User: The target is a transcription factor zinc-finger domain-containing protein from Myxococcia, with this sequence: MDCPRCSVELNEIAHEDSAVQRCAECGGIWVGDAADLNKVLLHANLPALSALGGYVNADEISGMCPACNVDLVVVEGGEKRSLAYDTCESCGGIWVDGTEDEPAAELDWKGATSQVVAFFKAFAKKK

The starting design is an 83-residue minibinder: SREVERLLRETERAIDQLAEHIDDPRQAALFVRLHRAAVAVAREQAEQGKPEQSIELLRSKLAALRDRLPPELRPRIDAVLAQ

Modelled complex:
């Protein structure tokens, strides 16, 4: 699986029956199953993705699905639609861009999921 | 459990009913995928021997979906939630 931004191979971070893939270059995270992401959000006391809504922006080219040979689509949300994640219309996987974190930092499951939680905490703000 | 299976069926039905009223096919597909991913969490909880958590999640979700449906479709859901 290759990073849709950097084209380097993603690093798998596994926990029990779940896994995410992380780019060591940009810090972005791929969650291949939206149900796994919803479990992470639920554990962090956040709404599921379905409750956050979102608007598909098909006009923006966003990179290639790490698991499929198709383009990712952008889902806009958050306050004033200022935030976006990417999703594959074929497999339903979710890509979250890295933040201003140091790219060389290694993450375990807790670190990677905390990064995803921080993004969706901001994505959930509506006031 | 029978209650989990009933709630799963009714929640998925409500998702499909709401999706029928979304004009943009990509928005409708996103709606269905995201809502079914939330249902998948509840299904997994039941499979892991956590039916009370599954029921709580499904009842909460079904109630939220009910509020978005036209009034004529709500009585069936209200009967399910009254159990």

Where does it sit on the target?

Advisor: Its second helix lies across target strands, loops and helices. At one end, binder Arg26 forms a salt bridge with target Glu89. In the middle, binder Leu30 rests on the target's strand residues Val56 and Val75, and binder Leu34 meets the target's Leu49 and Ser50. At the other end, binder Glu44 pairs with target Lys39. All structures and binding outcomes here are computed predictions, not measurements.

User: What happens on changing the binder's glutamine 45 to tryptophan?

Advisor: Predicted affinity is much higher, and this design becomes the baseline for the next substitution. Both side chains, on the second helix, only graze target Leu42. A large aromatic ring may shelter that leucine better than a polar amide does, but the contacts do not explain the size of the gain.

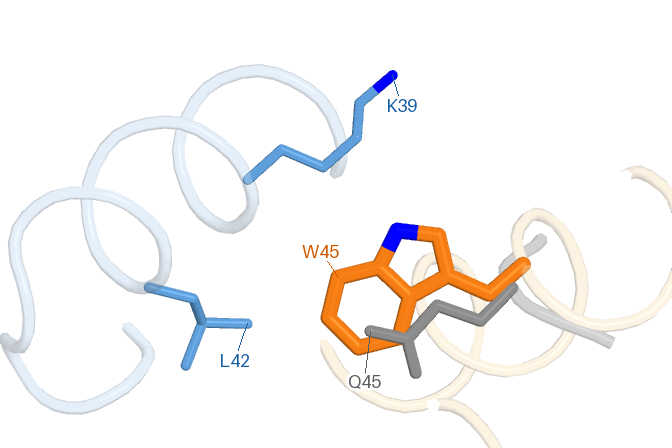
Glutamine 45 to tryptophan is shown near target Lys39 and Leu42, with the old side chain gray, the new one orange and target residues blue. Throughout, dashed lines are the polar contacts of just the one model drawn; only those that persist from model to model count as bonds in the text.

User: What about leucine 34 to methionine with lysine 61 to arginine?

Advisor: The pair is predicted to impair binding, so the baseline stays. Met34 keeps leucine's contacts with target Leu49 and Ser50 and also reaches Tyr85. On the binder's third helix, however, Arg61 loses the hydrogen bond that lysine makes to target Ser50, and the backbone of binder Ala37 loses its bond to target Asn38. These losses may outweigh the added packing, though either substitution could be responsible.

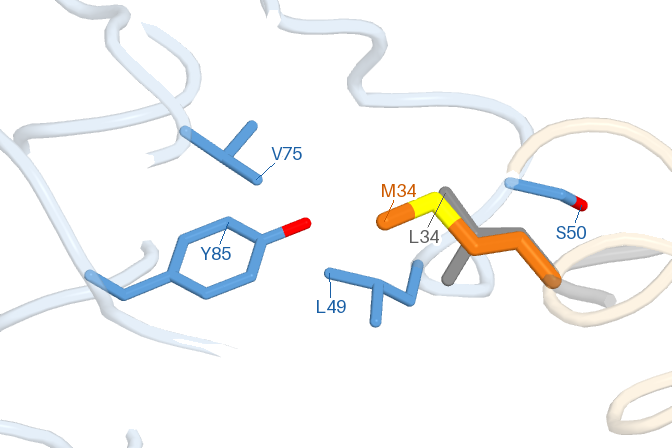
Leucine 34 to methionine is shown with target Leu49, Ser50, Val75 and Tyr85.

User: And glutamine 27 to arginine with alanine 37 to arginine?

Advisor: This is computed to be strongly unfavorable and is dropped. In the baseline, Gln27 lies against target Val56, while Ala37 sits close to the target helix carrying Ala34 and Asn38. The variant cannot be placed reliably, so its contacts are unknown. Arginine may be too bulky for alanine's space, but its effect cannot be separated from the change at 27.

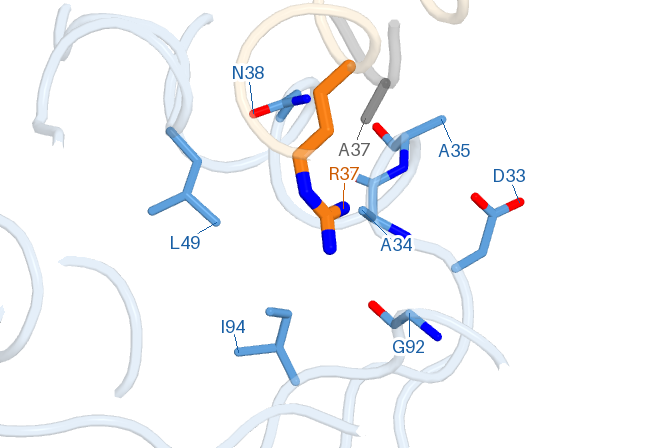
Alanine 37 to arginine is overlaid on the baseline pose, near target Ala34, Asn38, Leu49 and Ile94.

User: How does leucine 30 to glutamine fare with arginine 33 to valine?

Advisor: Predicted affinity is far lower, and the baseline stands. Leu30 normally covers target Val56 and Val75, and Arg33 hydrogen-bonds to target Thr87 and the Gly92 backbone. No dependable bound structure emerges for this design. Plausibly, glutamine is too polar for the valine patch, while valine has no side-chain donor to replace arginine's bonds.

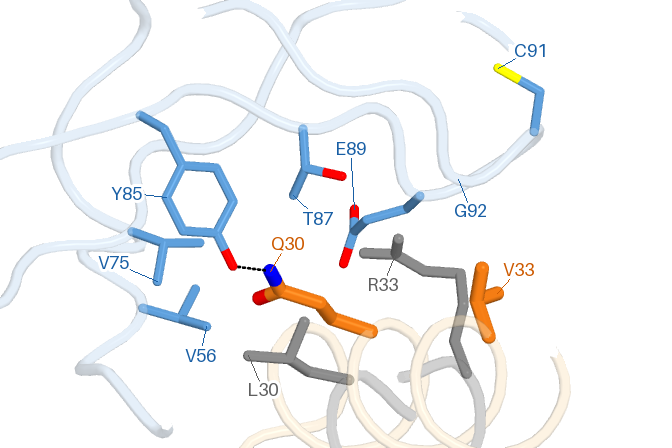
Leucine 30 to glutamine and arginine 33 to valine are shown with target Val56, Val75, Thr87 and Gly92.

User: What does lysine 61 to glutamine do?

Advisor: It is predicted to be neutral, so lysine stays. Either side chain hydrogen-bonds to target Ser50, which suggests that this contact does not need a positive charge.

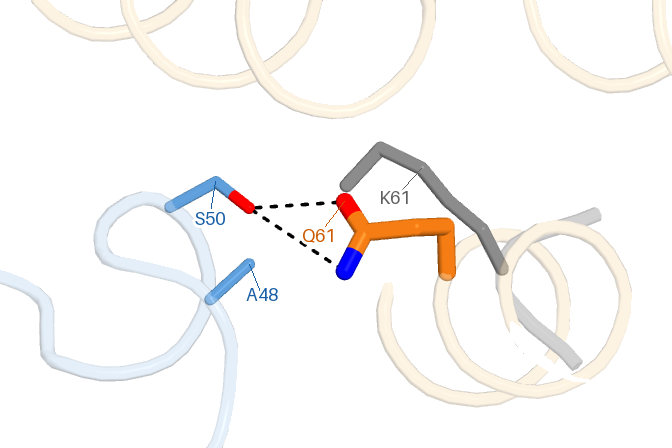
Lysine 61 to glutamine is shown beside target Ala48 and Ser50.

User: What about leucine 34 to glutamine with glutamate 44 to isoleucine?

Advisor: Together they are predicted to be highly deleterious, and neither is kept. The design gives up a hydrophobic side chain against target Leu49 and the negative charge that pairs with target Lys39. Either loss could matter, and the variant's position on the target is too uncertain to show new contacts.

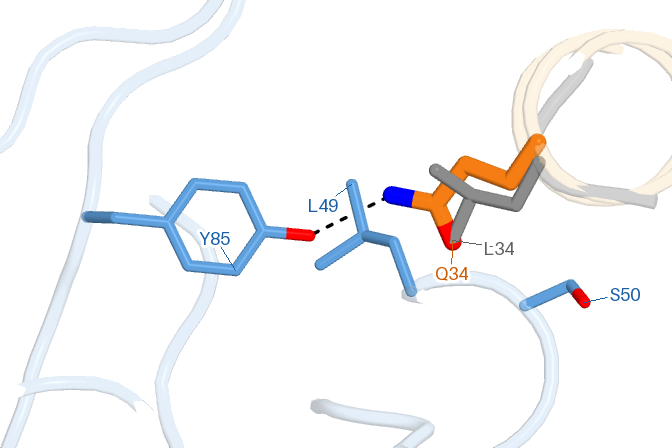
Leucine 34 to glutamine is shown with target Leu49, Ser50 and Tyr85.

User: And leucine 34 to tyrosine by itself?

Advisor: It is predicted to impair binding severely, so leucine remains. Tyr34 still meets target Leu49 and Ser50, adds Tyr85 and Ile94, and hydrogen-bonds to Tyr85. Its neighbors shift, though: binder Leu30 leaves target Val56, binder Ala37 loses its bond to target Asn38, and binder Arg33 trades target Thr87 for the backbones of Glu89 and Cys91. The larger ring seems to gain local contacts at the expense of the whole helix's fit.

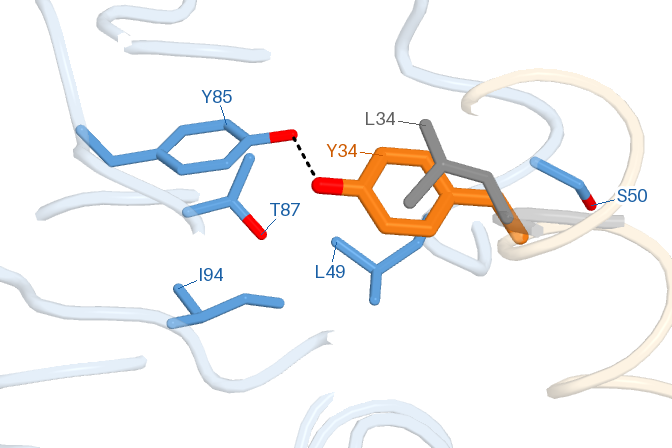
Leucine 34 to tyrosine is shown among target Leu49, Ser50, Tyr85, Thr87 and Ile94.

User: How about leucine 30 to phenylalanine with phenylalanine 31 to histidine?

Advisor: This design is predicted to improve binding and becomes the baseline. Phe30 retains target Val56 and Val75 and extends to Gly54 and Thr87. Where Phe31 has no lasting contact, His31 rests on target Gly53 and hydrogen-bonds to the Gly54 backbone. Binder Arg26 also gains target Val56. A broad ring probably suits the strand surface, and glycines leave their backbone accessible to a polar partner, but the gain belongs to the pair.

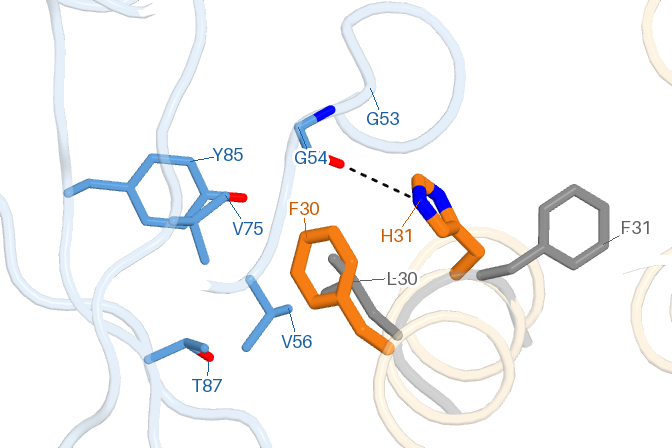
Leucine 30 to phenylalanine and phenylalanine 31 to histidine are shown with target Gly53, Gly54, Val56, Val75 and Thr87.

User: What does lysine 61 to glutamine do on this baseline?

Advisor: Here it is computed to be favorable, and it is carried forward. Both residues again hydrogen-bond to target Ser50, so the contacts do not explain the gain. Its value apparently depends on the background, which now includes binder Phe30 and His31.

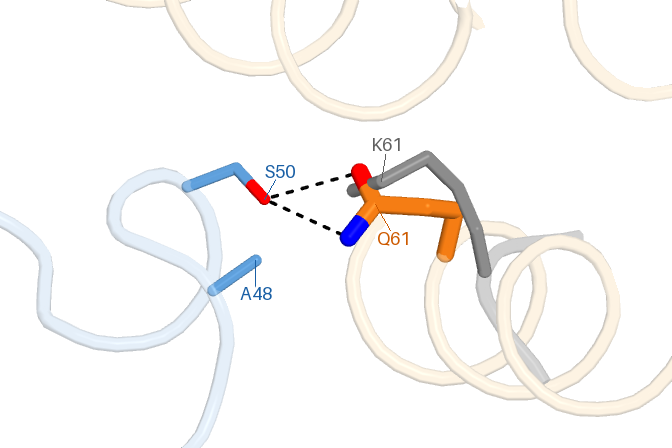
Lysine 61 to glutamine is shown near target Ala48 and Ser50.

User: What about arginine 33 to lysine with valine 41 to arginine?

Advisor: Predicted affinity is much lower, and both are discarded. Lys33 bonds to the backbone of target Glu89, whereas arginine lies on target Gly92. Val41 fits against target Ala35 and Lys39, but Arg41 only skims them. Binder Glu44 also loses its salt bridge, and binder Phe30 and Ala37 lose target Gly54 and Ala34, respectively. A long cation beside target Lys39 may unsettle this end, although the change at 33 could contribute.

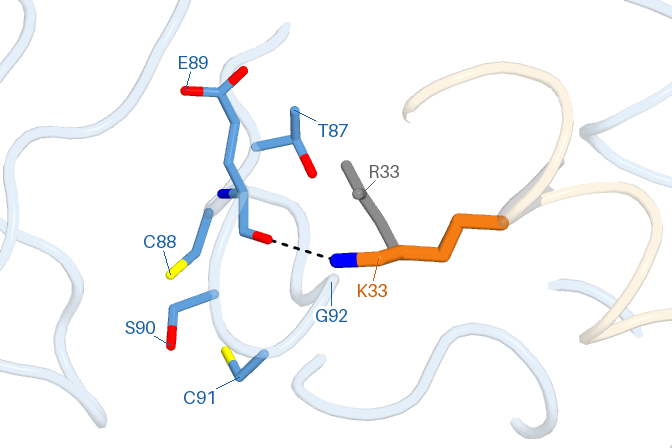
Arginine 33 to lysine is shown beside the target stretch from Thr87 to Gly92.

User: And histidine 35 to asparagine?

Advisor: Predicted binding is essentially unchanged, and histidine stays. Both side chains lie against target Ser50. Binder Gln61 loses its hydrogen bond to that serine, suggesting that the bond is dispensable here.

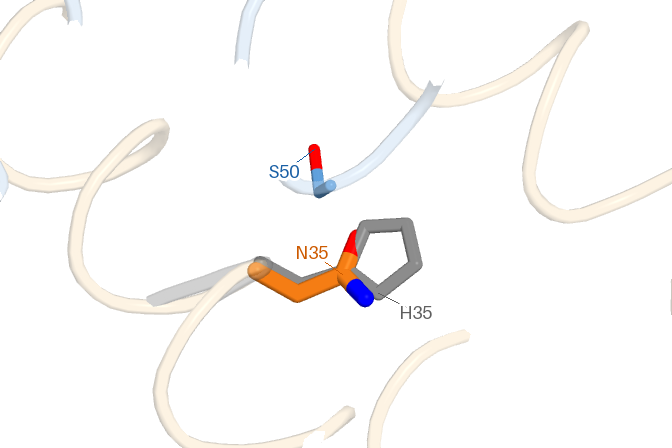
Histidine 35 to asparagine is shown next to target Ser50.

User: How does arginine 26 to tyrosine fare with leucine 34 to glutamine?

Advisor: The combination is computed to be very unfavorable and is not kept. Tyr26 still touches target Ala58 and Glu89, but loses Val56 and cannot form the salt bridge. Gln34 keeps leucine's neighbors while placing a polar amide against target Leu49. Binder His31 leaves the target glycines, and binder Phe30 shifts from target Thr87 to Tyr85. Lost charge pairing and a poorer hydrophobic match are both plausible causes.

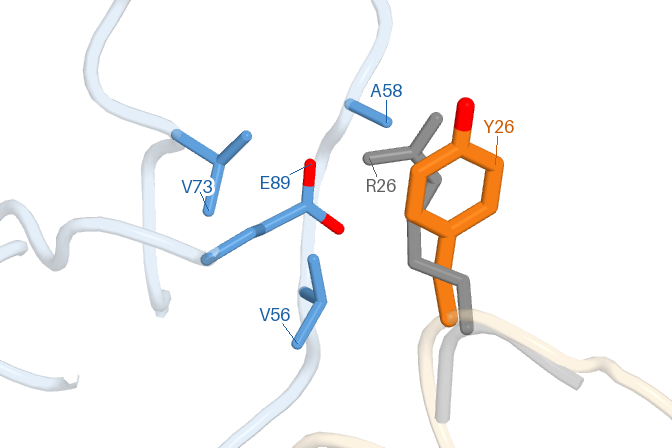
Arginine 26 to tyrosine is shown with target Val56, Ala58, Val73 and Glu89.

User: What about histidine 31 to asparagine with arginine 68 to leucine?

Advisor: This is predicted to be deleterious, so the baseline holds. Asn31 does not maintain histidine's contacts with target Gly53 and Gly54. On the third helix, Arg68 donates a hydrogen bond to the backbone of target Ser50, which leucine's side chain cannot do. Both positions disengage, so the cost cannot be assigned to either.

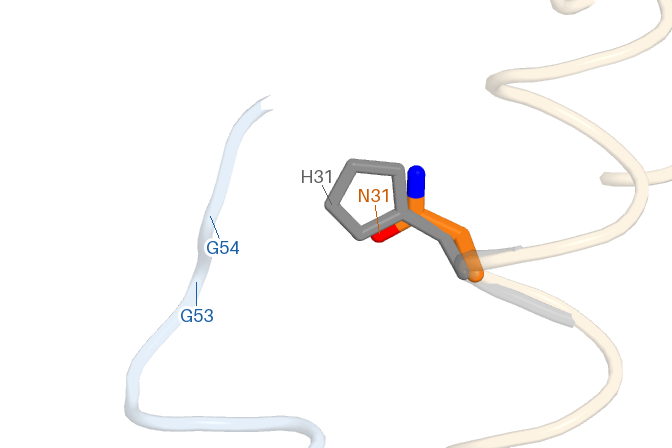
Histidine 31 to asparagine is shown beside target Gly53 and Gly54.

User: And arginine 26 to tyrosine with glutamine 27 to valine?

Advisor: Predicted affinity is lower, and the design is set aside. Tyr26 again forfeits the salt bridge to target Glu89. Gln27 lies along target Tyr55 and Val56 and bonds to the Val56 backbone, whereas Val27 makes no persistent contact. Binder Phe30 and His31 also lose the target glycines, so this end of the helix appears to loosen.

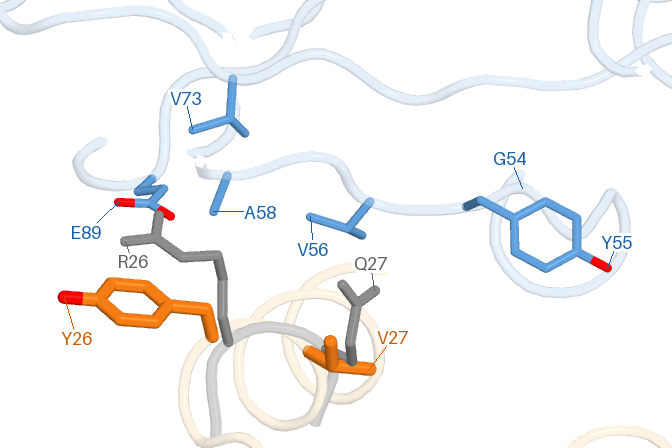
Arginine 26 to tyrosine and glutamine 27 to valine are shown with target Tyr55, Val56, Ala58 and Glu89.

User: What does glutamine 27 to isoleucine do alone?

Advisor: It is predicted to be neutral and is not adopted. Ile27 gives up glutamine's packing and backbone bond, binder Arg26 packs less while keeping its salt bridge, and binder Phe30 loses target Gly54. This tolerance hints that losing Arg26 matters more in the preceding pair, though isoleucine is not an exact test of valine.

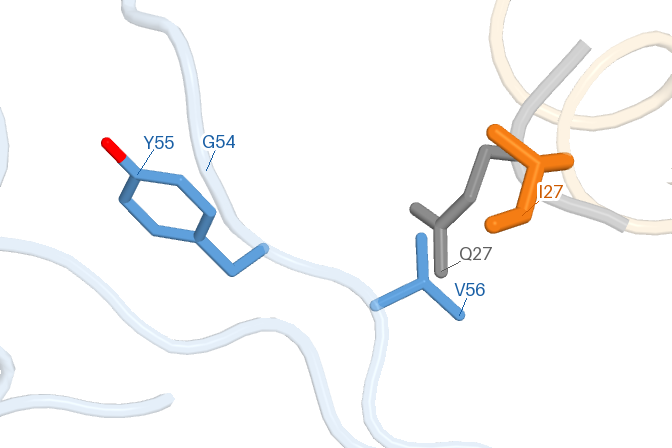
Glutamine 27 to isoleucine is shown with target Gly54, Tyr55 and Val56.

User: How about alanine 38 to arginine?

Advisor: Computed affinity stays about level, so alanine remains. Ala38 only brushes target Asn38, Ala48 and Ser50, while arginine settles on Ala48 and hydrogen-bonds to Ser50. Binder Phe30 and Glu44 gain packing, but binder His31 loses the target glycines and binder Arg33 loses target Gly92. The gains and losses may cancel.

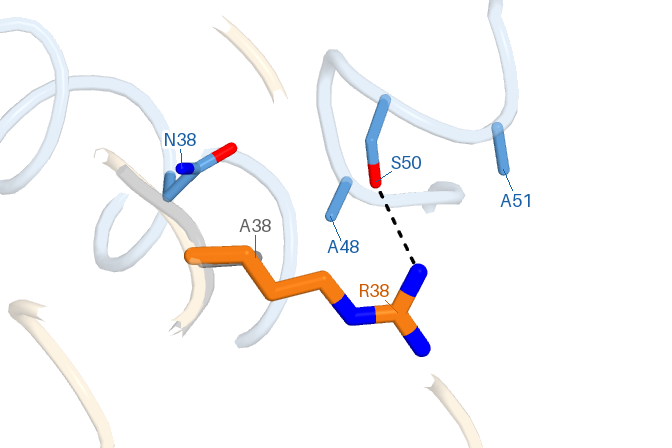
Alanine 38 to arginine is shown near target Asn38, Ala48, Ser50 and Ala51.

User: And histidine 35 to glycine?

Advisor: The predicted effect is neutral, leaving the baseline in place. Contact with target Ser50 becomes marginal, binder His31 loses its bond to target Gly54, and binder Arg33 leaves target Gly92. Together with the asparagine result, this suggests that the side chain at 35 contributes little.

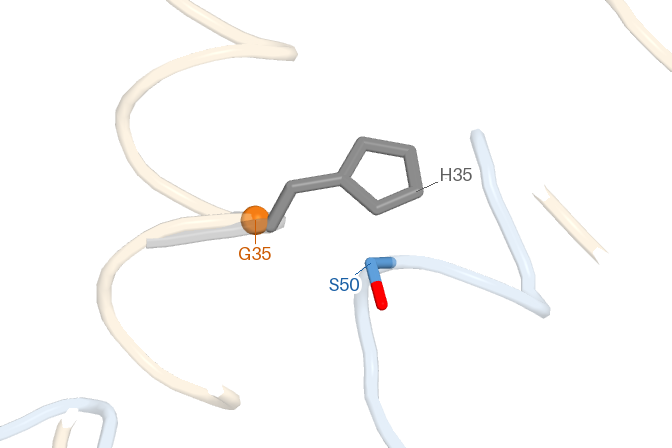
Histidine 35 to glycine is shown beside target Ser50.

User: What about alanine 82 to asparagine?

Advisor: It makes no appreciable difference to predicted binding and is not retained. The position is on the binder's fourth helix, where neither residue engages the target.

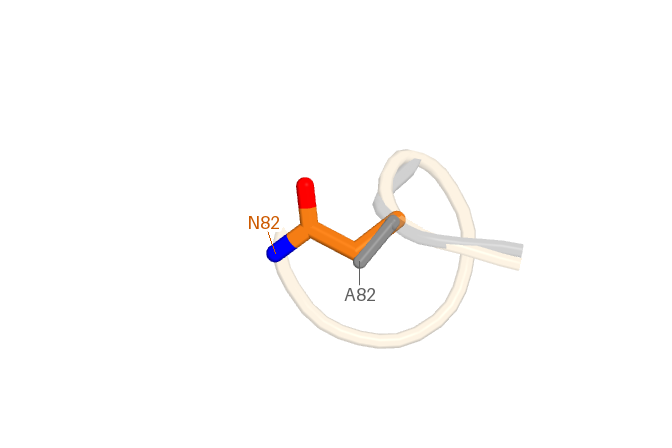
Alanine 82 to asparagine is shown with no target residue close enough to draw.

User: What happens with histidine 31 to glutamine?

Advisor: Predicted affinity is about the same, so histidine stays. Gln31 only grazes target Gly54, without histidine's backbone bond or its contact with Gly53, and binder Phe30 also loses target Gly54. Those contacts therefore seem optional. This points toward binder Phe30 and Arg68 in the earlier paired results, although neither is changed alone.

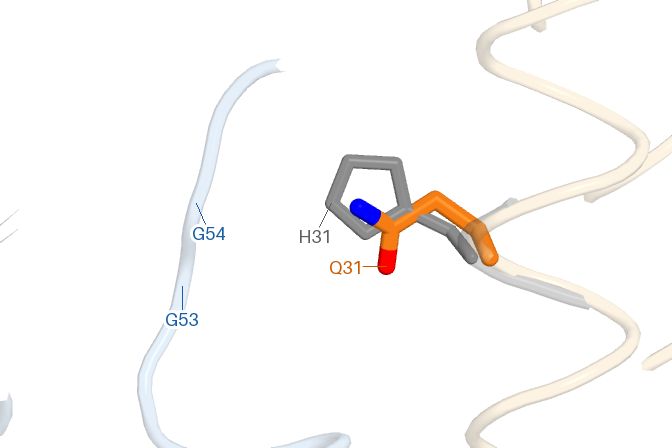
Histidine 31 to glutamine is shown with target Gly53 and Gly54.

User: Which design is best overall?

Advisor: The best by prediction combines glutamine 45 to tryptophan, leucine 30 to phenylalanine, phenylalanine 31 to histidine and lysine 61 to glutamine: SREVERLLRETERAIDQLAEHIDDPRQAAFHVRLHRAAVAVAREWAEQGKPEQSIELLRSQLAALRDRLPPELRPRIDAVLAQ

Its predicted affinity is far higher than the starting design's, and its interface is modelled with confidence. The second helix supplies most contacts, with binder Trp45 now resting on target Leu42 alongside Leu57 from the binder's third helix.

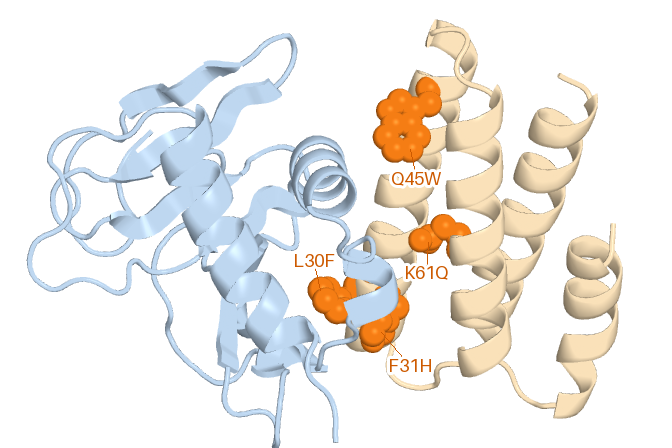
The whole complex is shown with the target pale blue, the binder pale orange and the side chains that differ from the start as orange spheres.

User: What does this target want from a binder?

Advisor: The predictions favor a helix with well-fitted hydrophobic side chains: tryptophan at 45 by target Leu42, leucine at 34 against target Leu49, and probably phenylalanine at 30 over target Val56 and Val75. Glutamine is preferred at 61, near target Ser50, once binder Phe30 and His31 are present.

Paired substitutions suggest, less directly, keeping binder Ala37 and Val41 compact and preserving the polar contacts: binder Arg26 with target Glu89, binder Glu44 with target Lys39, binder Arg33 near target Gly92, and binder Arg68 at the backbone of target Ser50. Binder positions 27, 31, 35, 38 and 82 tolerate the single substitutions tried.

The predictions disfavor tyrosine at 34 and designs that put glutamine at 30 or 34, put arginine at 37 or 41, or remove either salt bridge. Extra contacts at one position appear to be worth little when the rest of the helix loses its fit.